Engineer: A methionine sits amid leucines on a helical face of our target, the bacterial regulatory protein AtoC.

The target sequence: MKILVIDDEQPTLTMFELLLSTLGHEVLLANSGERGLEVFAEHHPPLVLTDIKMPGMDGIEVLGRLKEEEPSVEVVVITGHGDMDVAIQALNLDATDFINKPLRLEVLQKALERVEERIKLSTEKFVTLSTRFTSDTMVITVRGTLGTADESEIKHAFKGAGKAQRIVLDFAENTSINGAAIALLTDAIRSFYNDGGKVVISGLSENFRNVFEIMGVTRFATFVDNIQELEM

The starting binder, a nanobody numbered sequentially along its chain: QVQLQESGGGLVQAGGSLRLSCAASGSSLDNYAAGWYRQAPGKQREFVAISFETLTDYAGSVKGRFTISRDNAKNTVYLQMNSLEPEDTAVYYCNVHNGERNYWGQGTQVTVSA

This is the structural model for those sequences.
């Protein structure tokens, strides 16, 4: 696919060009936020990788401007070690995901595979939230992008739990969740927990698991790597 | 902090070969992209070669003549330069970076005489 990379350091741009071209992508490069917006307007790449800390227009401003021009663009931010507050800020502005430095080929490849699957799913009609009961457990499966527009579906799914003893939130690997949706989920999870229910979360990437922990979800829910770890 | 020391530059006749070395100290080069850049007098610094993990790439003007390699056990990056031309005359700089940290050597002169 066509990918725009925005970073103010030439060696970083050269490294991304090597990695992304080797993986079969068409690479566009910009050495500033301002130049990145110009390249985006001309070429409309479906994916933008942007560094956050840049002189002049930083990556947060780039992200906001890109989403204003094209809300469906996938934007992955590149963050320094320990910059989880900045990563959460980006997710609140509808960034797709983030990649921590230092960069590794395997991590980048997996992130790109998730984005490609998301782009494929966005051209297909599918249900973002689906529910099923098994015994005393309600399983809520989440796929694609969960955002503010899904508030009524989130509330409906949790309301439909009835007298279930346990809710399992099962996230597909390619799921992206913005900060508003995490807040909606947290409120619904807390309510179910306070009513005496148990909440288990499965299938979150390490990035989103860390975000959920920082936003306080672990006070009301436990995490497993995959749903098969649970007795049902 | 990483410190880089280039060596192996010098004067060579056209058609000759040189091997540049870049020894890193202070930290392992694991997870770093390593590369070579060059700057001829009065020109901007230009890309020559890059290595990251198992991947390599080269500037079009040096493909087939130059080979980048690395020895992580010795914490060293190499540039084998064959079939040298007068146009290859420049100061050659080693660069390593991991997206967060970016280090440059002080450079080594390569001069190719006709």

Analyst: That is target Met15. All structures and binding effects here are computed rather than measured, and may be mistaken.

Engineer: The first trial is I50N+E100K. Binder Ile50 touches target Thr14, Met15 and Leu18, and binder Glu100 meets target Lys101. Is affinity left intact?

Analyst: No, predicted affinity drops sharply, and no reliable binding arrangement emerges. Lost hydrophobic contact or repulsion between lysines could be responsible.

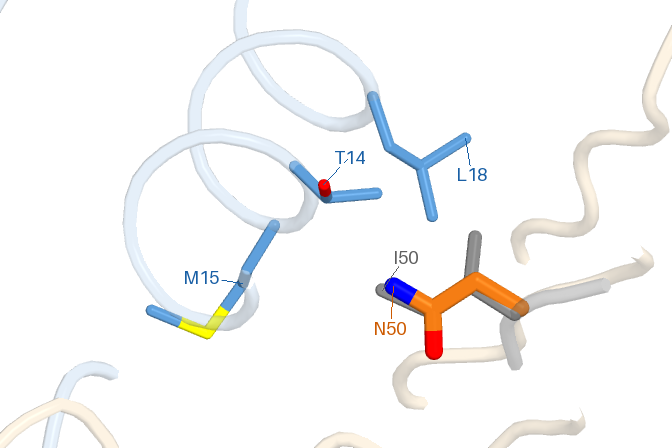
I50N, with the old side chain gray, the new one orange, and target Thr14, Met15 and Leu18 blue. Each close-up shows one of several predicted models, with close polar atoms joined by dashes; only those that persist from model to model count as bonds in the text.

Engineer: Take I50V+L55M+G99L+N102L. Binder Leu55 touches target Leu18, Leu19, Thr22 and Leu105, Gly99's backbone hydrogen-bonds to target Lys101, and Asn102 grazes target Glu9 and Pro11. Is it worth synthesizing for tighter binding?

Analyst: Probably not; predicted binding is about unchanged. Leu99 adds contacts including target Met15 and Phe16, but Val50 loses target Met15 and Met55 loses target Leu105. Gains and losses may cancel.

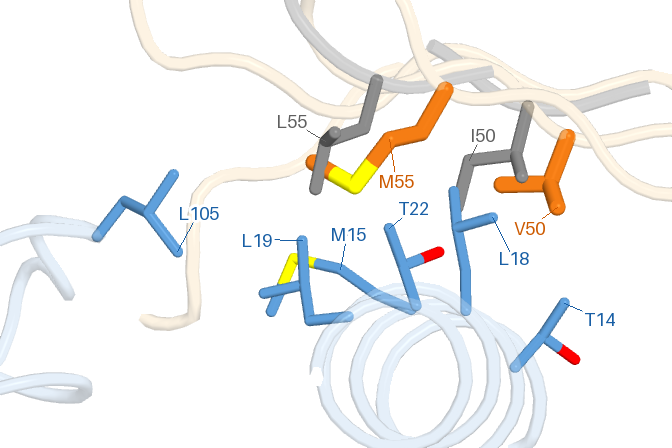
L55M and I50V beside target Met15, Leu18 and Leu105.

Engineer: How would G99M alone, replacing that backbone-bonded glycine, change engagement?

Analyst: It strengthens predicted engagement and becomes the reference, the design later edits build on. Met99 keeps the bond and nestles against target Thr12, Met15, Phe16, Ile78, Lys101 and Leu103. It probably fills a largely hydrophobic hollow that glycine leaves empty.

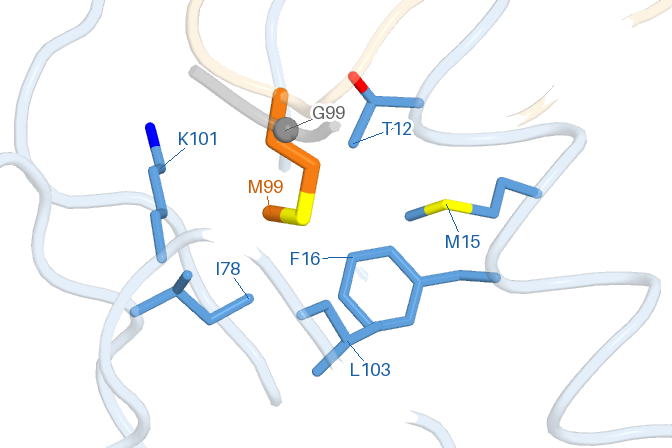
G99M among target Met15, Phe16, Ile78 and Leu103.

Engineer: In I50H+F52M+E100S+N102F, the outgoing Phe52 touches target Met15 and Leu19, while Glu100 now hydrogen-bonds to target His81's backbone. Does affinity hold?

Analyst: No, modelled affinity drops. His50 loses target Leu18 and Ser100 loses the bond, although Met52 keeps both partners and Phe102 meets target Glu9 and Pro11. No single edit can be blamed.

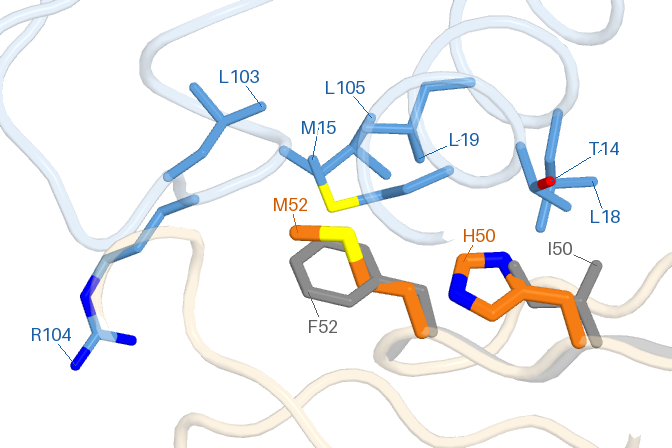
F52M and I50H near target Met15, Leu18 and Leu19.

Engineer: F52S+T56V replaces the same phenylalanine and binder Thr56, which brushes target Leu18. Is it worth making?

Analyst: No, it is predicted to bind far worse, with no dependable pose. Small, polar serine probably cannot cover the hydrophobic surface under the ring, though Val56 may contribute.

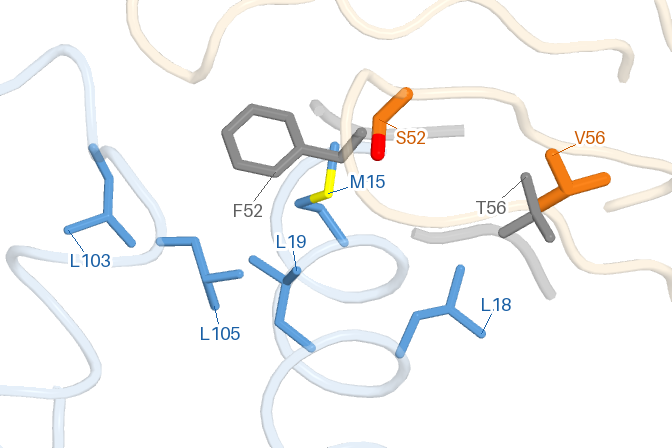
F52S and T56V near target Met15, Leu18 and Leu19.

Engineer: For A33S+Y58S, binder Ala33 rests on target Met15, and Tyr58 has no consistent target contact. How does engagement change?

Analyst: It strengthens in the prediction, and both edits join the reference. Ser33 still touches that methionine, Ser58 has no stable partner, and binder Phe52 gains target Leu105. A subtle repositioning may help, but neither edit is isolated.

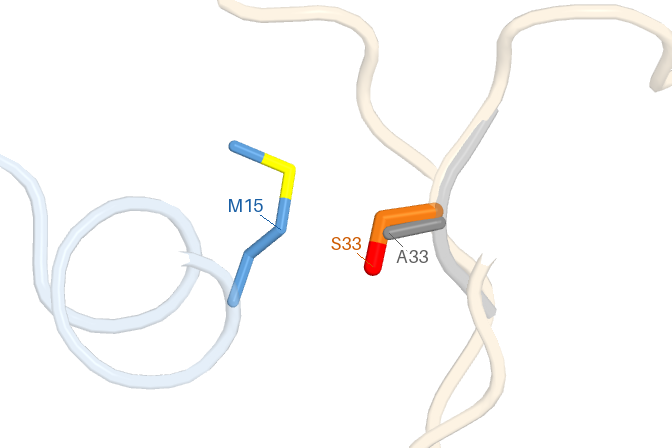
A33S beside target Met15.

Engineer: H97S removes a histidine that hydrogen-bonds to target Pro11's backbone and contacts target Pro11, Thr12 and Met15. Does affinity stay intact?

Analyst: Yes, predicted affinity is about the same, and the reference stays. Ser97 only skims target Pro11 and Thr12, so the histidine's contacts apparently bring little net benefit.

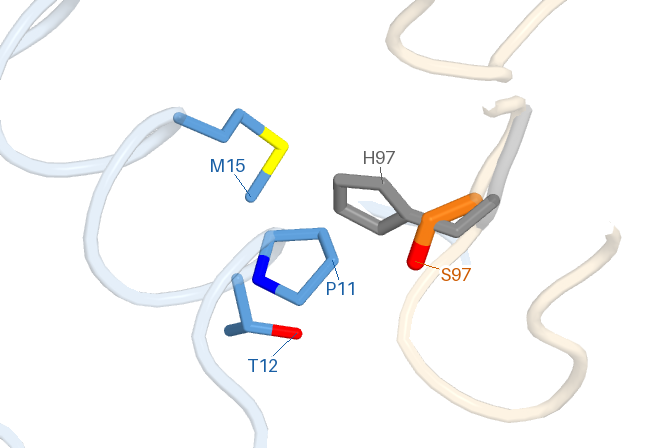
H97S beside target Pro11, Thr12 and Met15.

Engineer: F52Y+L55K+T56I+E100R changes residues that together cover target Met15, Leu18, Leu19, Thr22, Lys101 and Leu105. Is it worth synthesizing?

Analyst: No, expected binding is far worse, and no convincing complex forms. Lys55 may bury a charge among leucines, or Arg100 may repel target Lys101, but these effects cannot be separated.

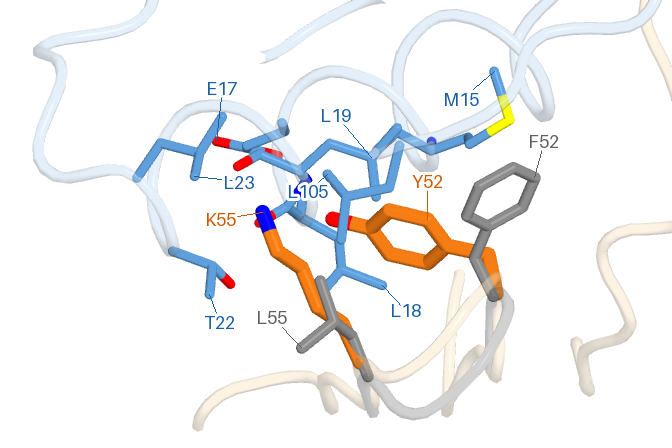
F52Y and L55K laid onto the earlier design's pose, near target Met15, Leu18, Leu19 and Leu105.

Engineer: Consider S28I+D57R+H97S+N102S. Binder Ser28 has no regular partner, Asp57 grazes target Leu18, and His97 and Asn102 lie by target Pro11. What happens to engagement?

Analyst: Computed engagement strengthens, making this the reference. Arg57 lies against target Glu17, and binder Asn31 gains a hydrogen bond to target Leu103's backbone, while the other new residues touch little or nothing. Swapping negative for positive near a glutamate plausibly helps, though that edit is not isolated.

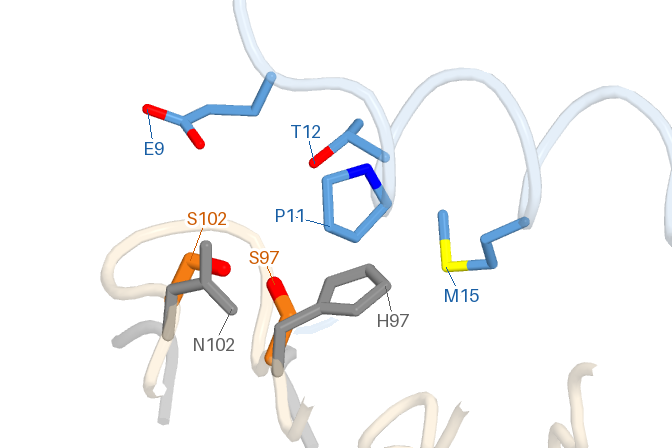
H97S and N102S near target Glu9, Pro11 and Thr12.

Engineer: D30L+E53V replaces two acids that form salt bridges with target Arg104. Binder Glu53 also touches target Leu105 and hydrogen-bonds to its backbone. Is affinity preserved?

Analyst: No, predicted affinity falls steeply. Neither new side chain holds a target contact. This edge of the site seems to need charge pairing and hydrogen bonds, which hydrocarbon side chains cannot supply.

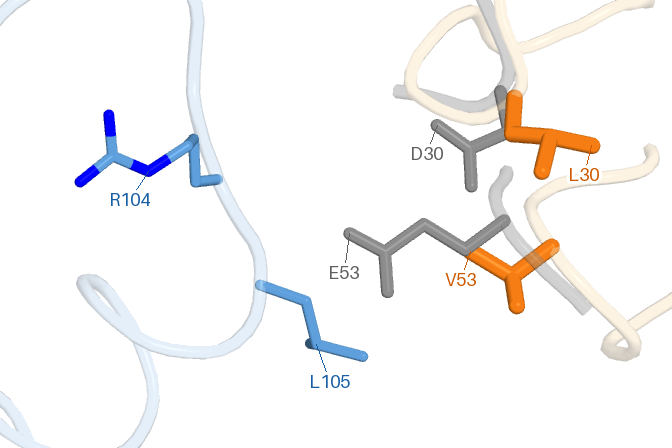
E53V and D30L beside target Arg104 and Leu105.

Engineer: With N98Y, the original asparagine only just reaches target Pro102. Is this one worth making?

Analyst: No, it is expected to bind much worse. Tyr98 finds no lasting partner, binder Asn31 loses its bond, and binder Met99 loses target Thr12. The ring may disturb the loop, but the contacts do not fully explain so large a drop.

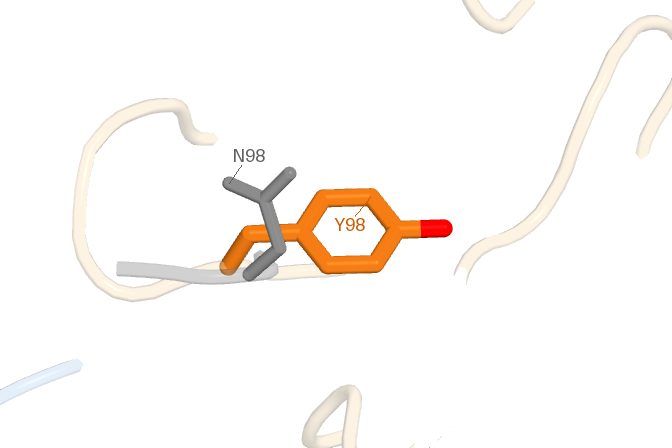
N98Y, with no target residue close enough to draw.

Engineer: I50Y replaces the isoleucine lying across target Thr14, Met15 and Leu18. How would it change engagement?

Analyst: It greatly weakens modelled engagement. Tyr50 retains only target Leu18, and binder Phe47 shifts from target Thr14 to that leucine, which binder Leu55 loses. The ring is probably too bulky to sit against the helix.

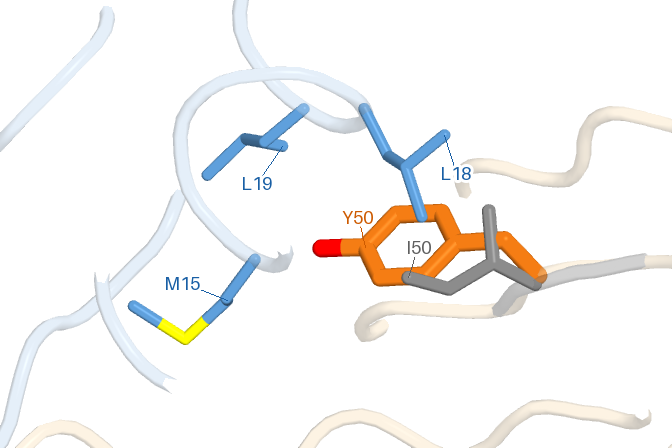
I50Y near target Met15, Leu18 and Leu19, with the old binder laid onto the new pose.

Engineer: In F52M+L55A, the phenylalanine currently touches target Met15, Leu19 and Leu103, and the leucine touches target Leu18 and Thr22. Does affinity hold?

Analyst: No, computed affinity drops heavily. Met52 loses target Leu103, Ala55 loses target Thr22, and binder Asn31, Glu53 and Glu100 lose their bonds to the target backbone. Smaller side chains may seat the whole binder less snugly.

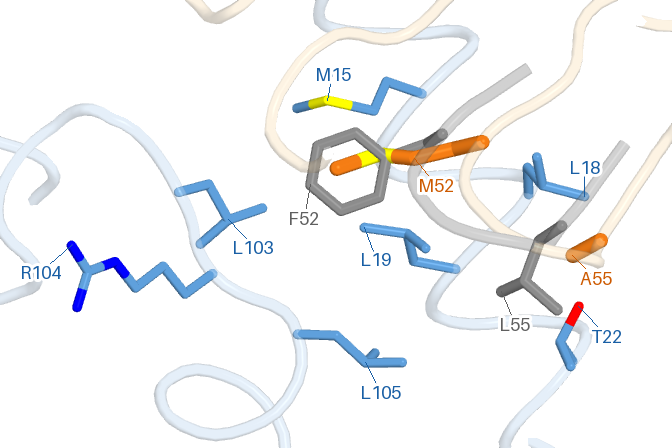
F52M and L55A near target Met15, Leu18, Thr22 and Leu103.

Engineer: D30S+S33L+E53I+R57K changes both partners of target Arg104, the serine on target Met15 and the arginine on target Glu17. Is it worth synthesizing?

Analyst: No, predicted binding is far worse, with no trustworthy placement. Removing the acids again is a plausible cause, and Leu33 might also crowd the methionine.

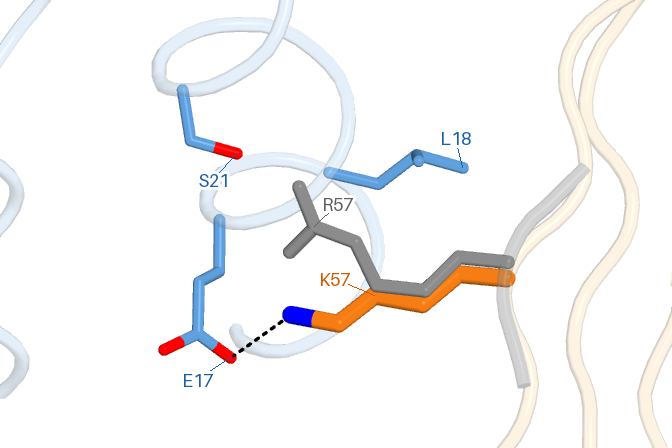
R57K near target Glu17, Leu18 and Ser21.

Engineer: N31D alters the asparagine that bonds to target Leu103's backbone and leans on target Arg104. How does engagement respond?

Analyst: It is predicted to weaken. Asp31 gives up both contacts and touches target Pro102 instead. Aspartate lacks the amide's hydrogen-bond donor, which probably matters more here than a negative charge near arginine.

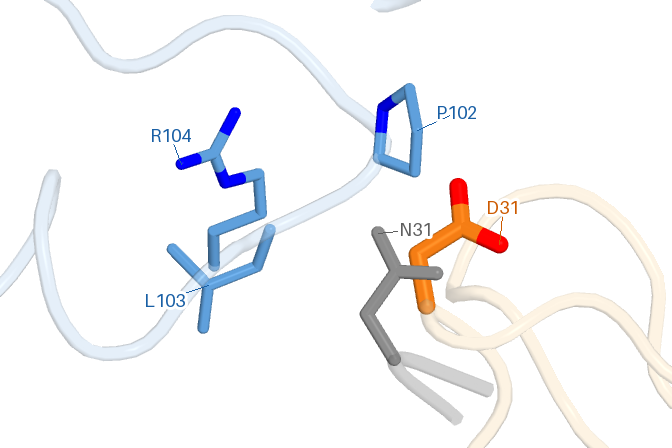
N31D beside target Pro102, Leu103 and Arg104.

Engineer: N31Y+I50V+F52M+R57Q replaces that asparagine, two hydrophobic residues on target Met15, and the partner of target Glu17. Is affinity left intact?

Analyst: No, predicted affinity is much lower. Tyr31 keeps target Arg104 but loses the hydrogen bond, Val50 holds only target Leu18, Met52 loses target Leu103, and Gln57 scarcely reaches the helix. Several losses probably add up.

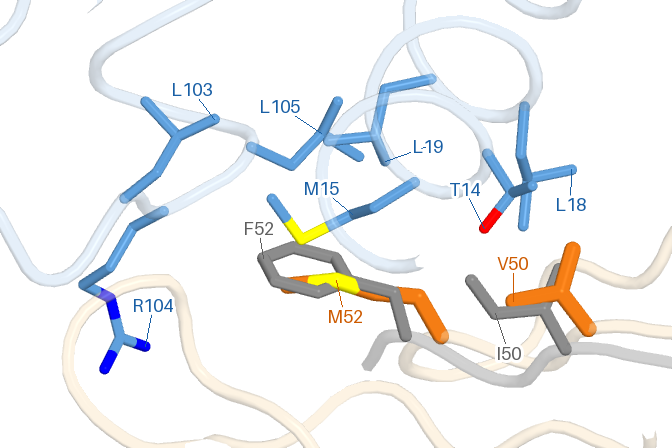
F52M and I50V near target Thr14, Met15, Leu18 and Leu103.

Engineer: Which design is best overall?

Analyst: The one carrying S28I+A33S+D57R+Y58S+H97S+G99M+N102S, which has a confidently modelled interface and is predicted to bind far better than the start.

Its sequence: QVQLQESGGGLVQAGGSLRLSCAASGSILDNYSAGWYRQAPGKQREFVAISFETLTRSAGSVKGRFTISRDNAKNTVYLQMNSLEPEDTAVYYCNVSNMERSYWGQGTQVTVSA

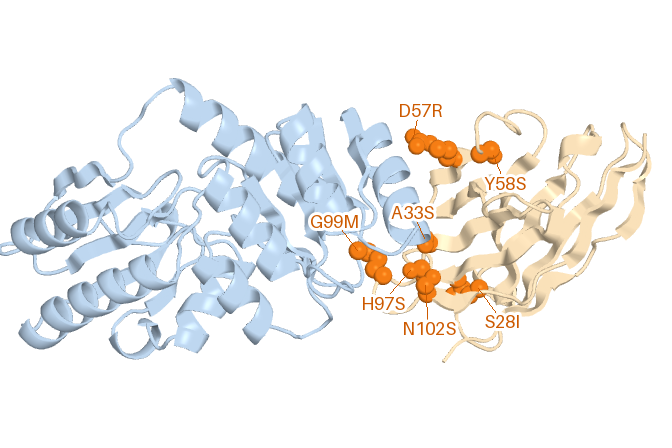
The final complex, with the target pale blue, the binder pale orange and side chains that differ from the start as orange spheres.

Engineer: What does this target want from a binder?

Analyst: The predictions favor fitted hydrophobic cover around target Met15 and the neighboring leucines, supplied by binder Ile50, Phe52, Leu55 and Met99, with a small residue at 33. Met99 is the only gain traced to a single edit, while binder position 97 tolerates serine.

At the rim, they favor binder Asp30 and Glu53 against target Arg104, the amide of binder Asn31 for the target backbone and, more tentatively, binder Arg57 beside target Glu17. They argue against tyrosine at binder 50 or 98 and aspartate at 31. Combined edits also warn against polar residues at 50, shrinking or adding polarity at 52 and 55, and removing both acids.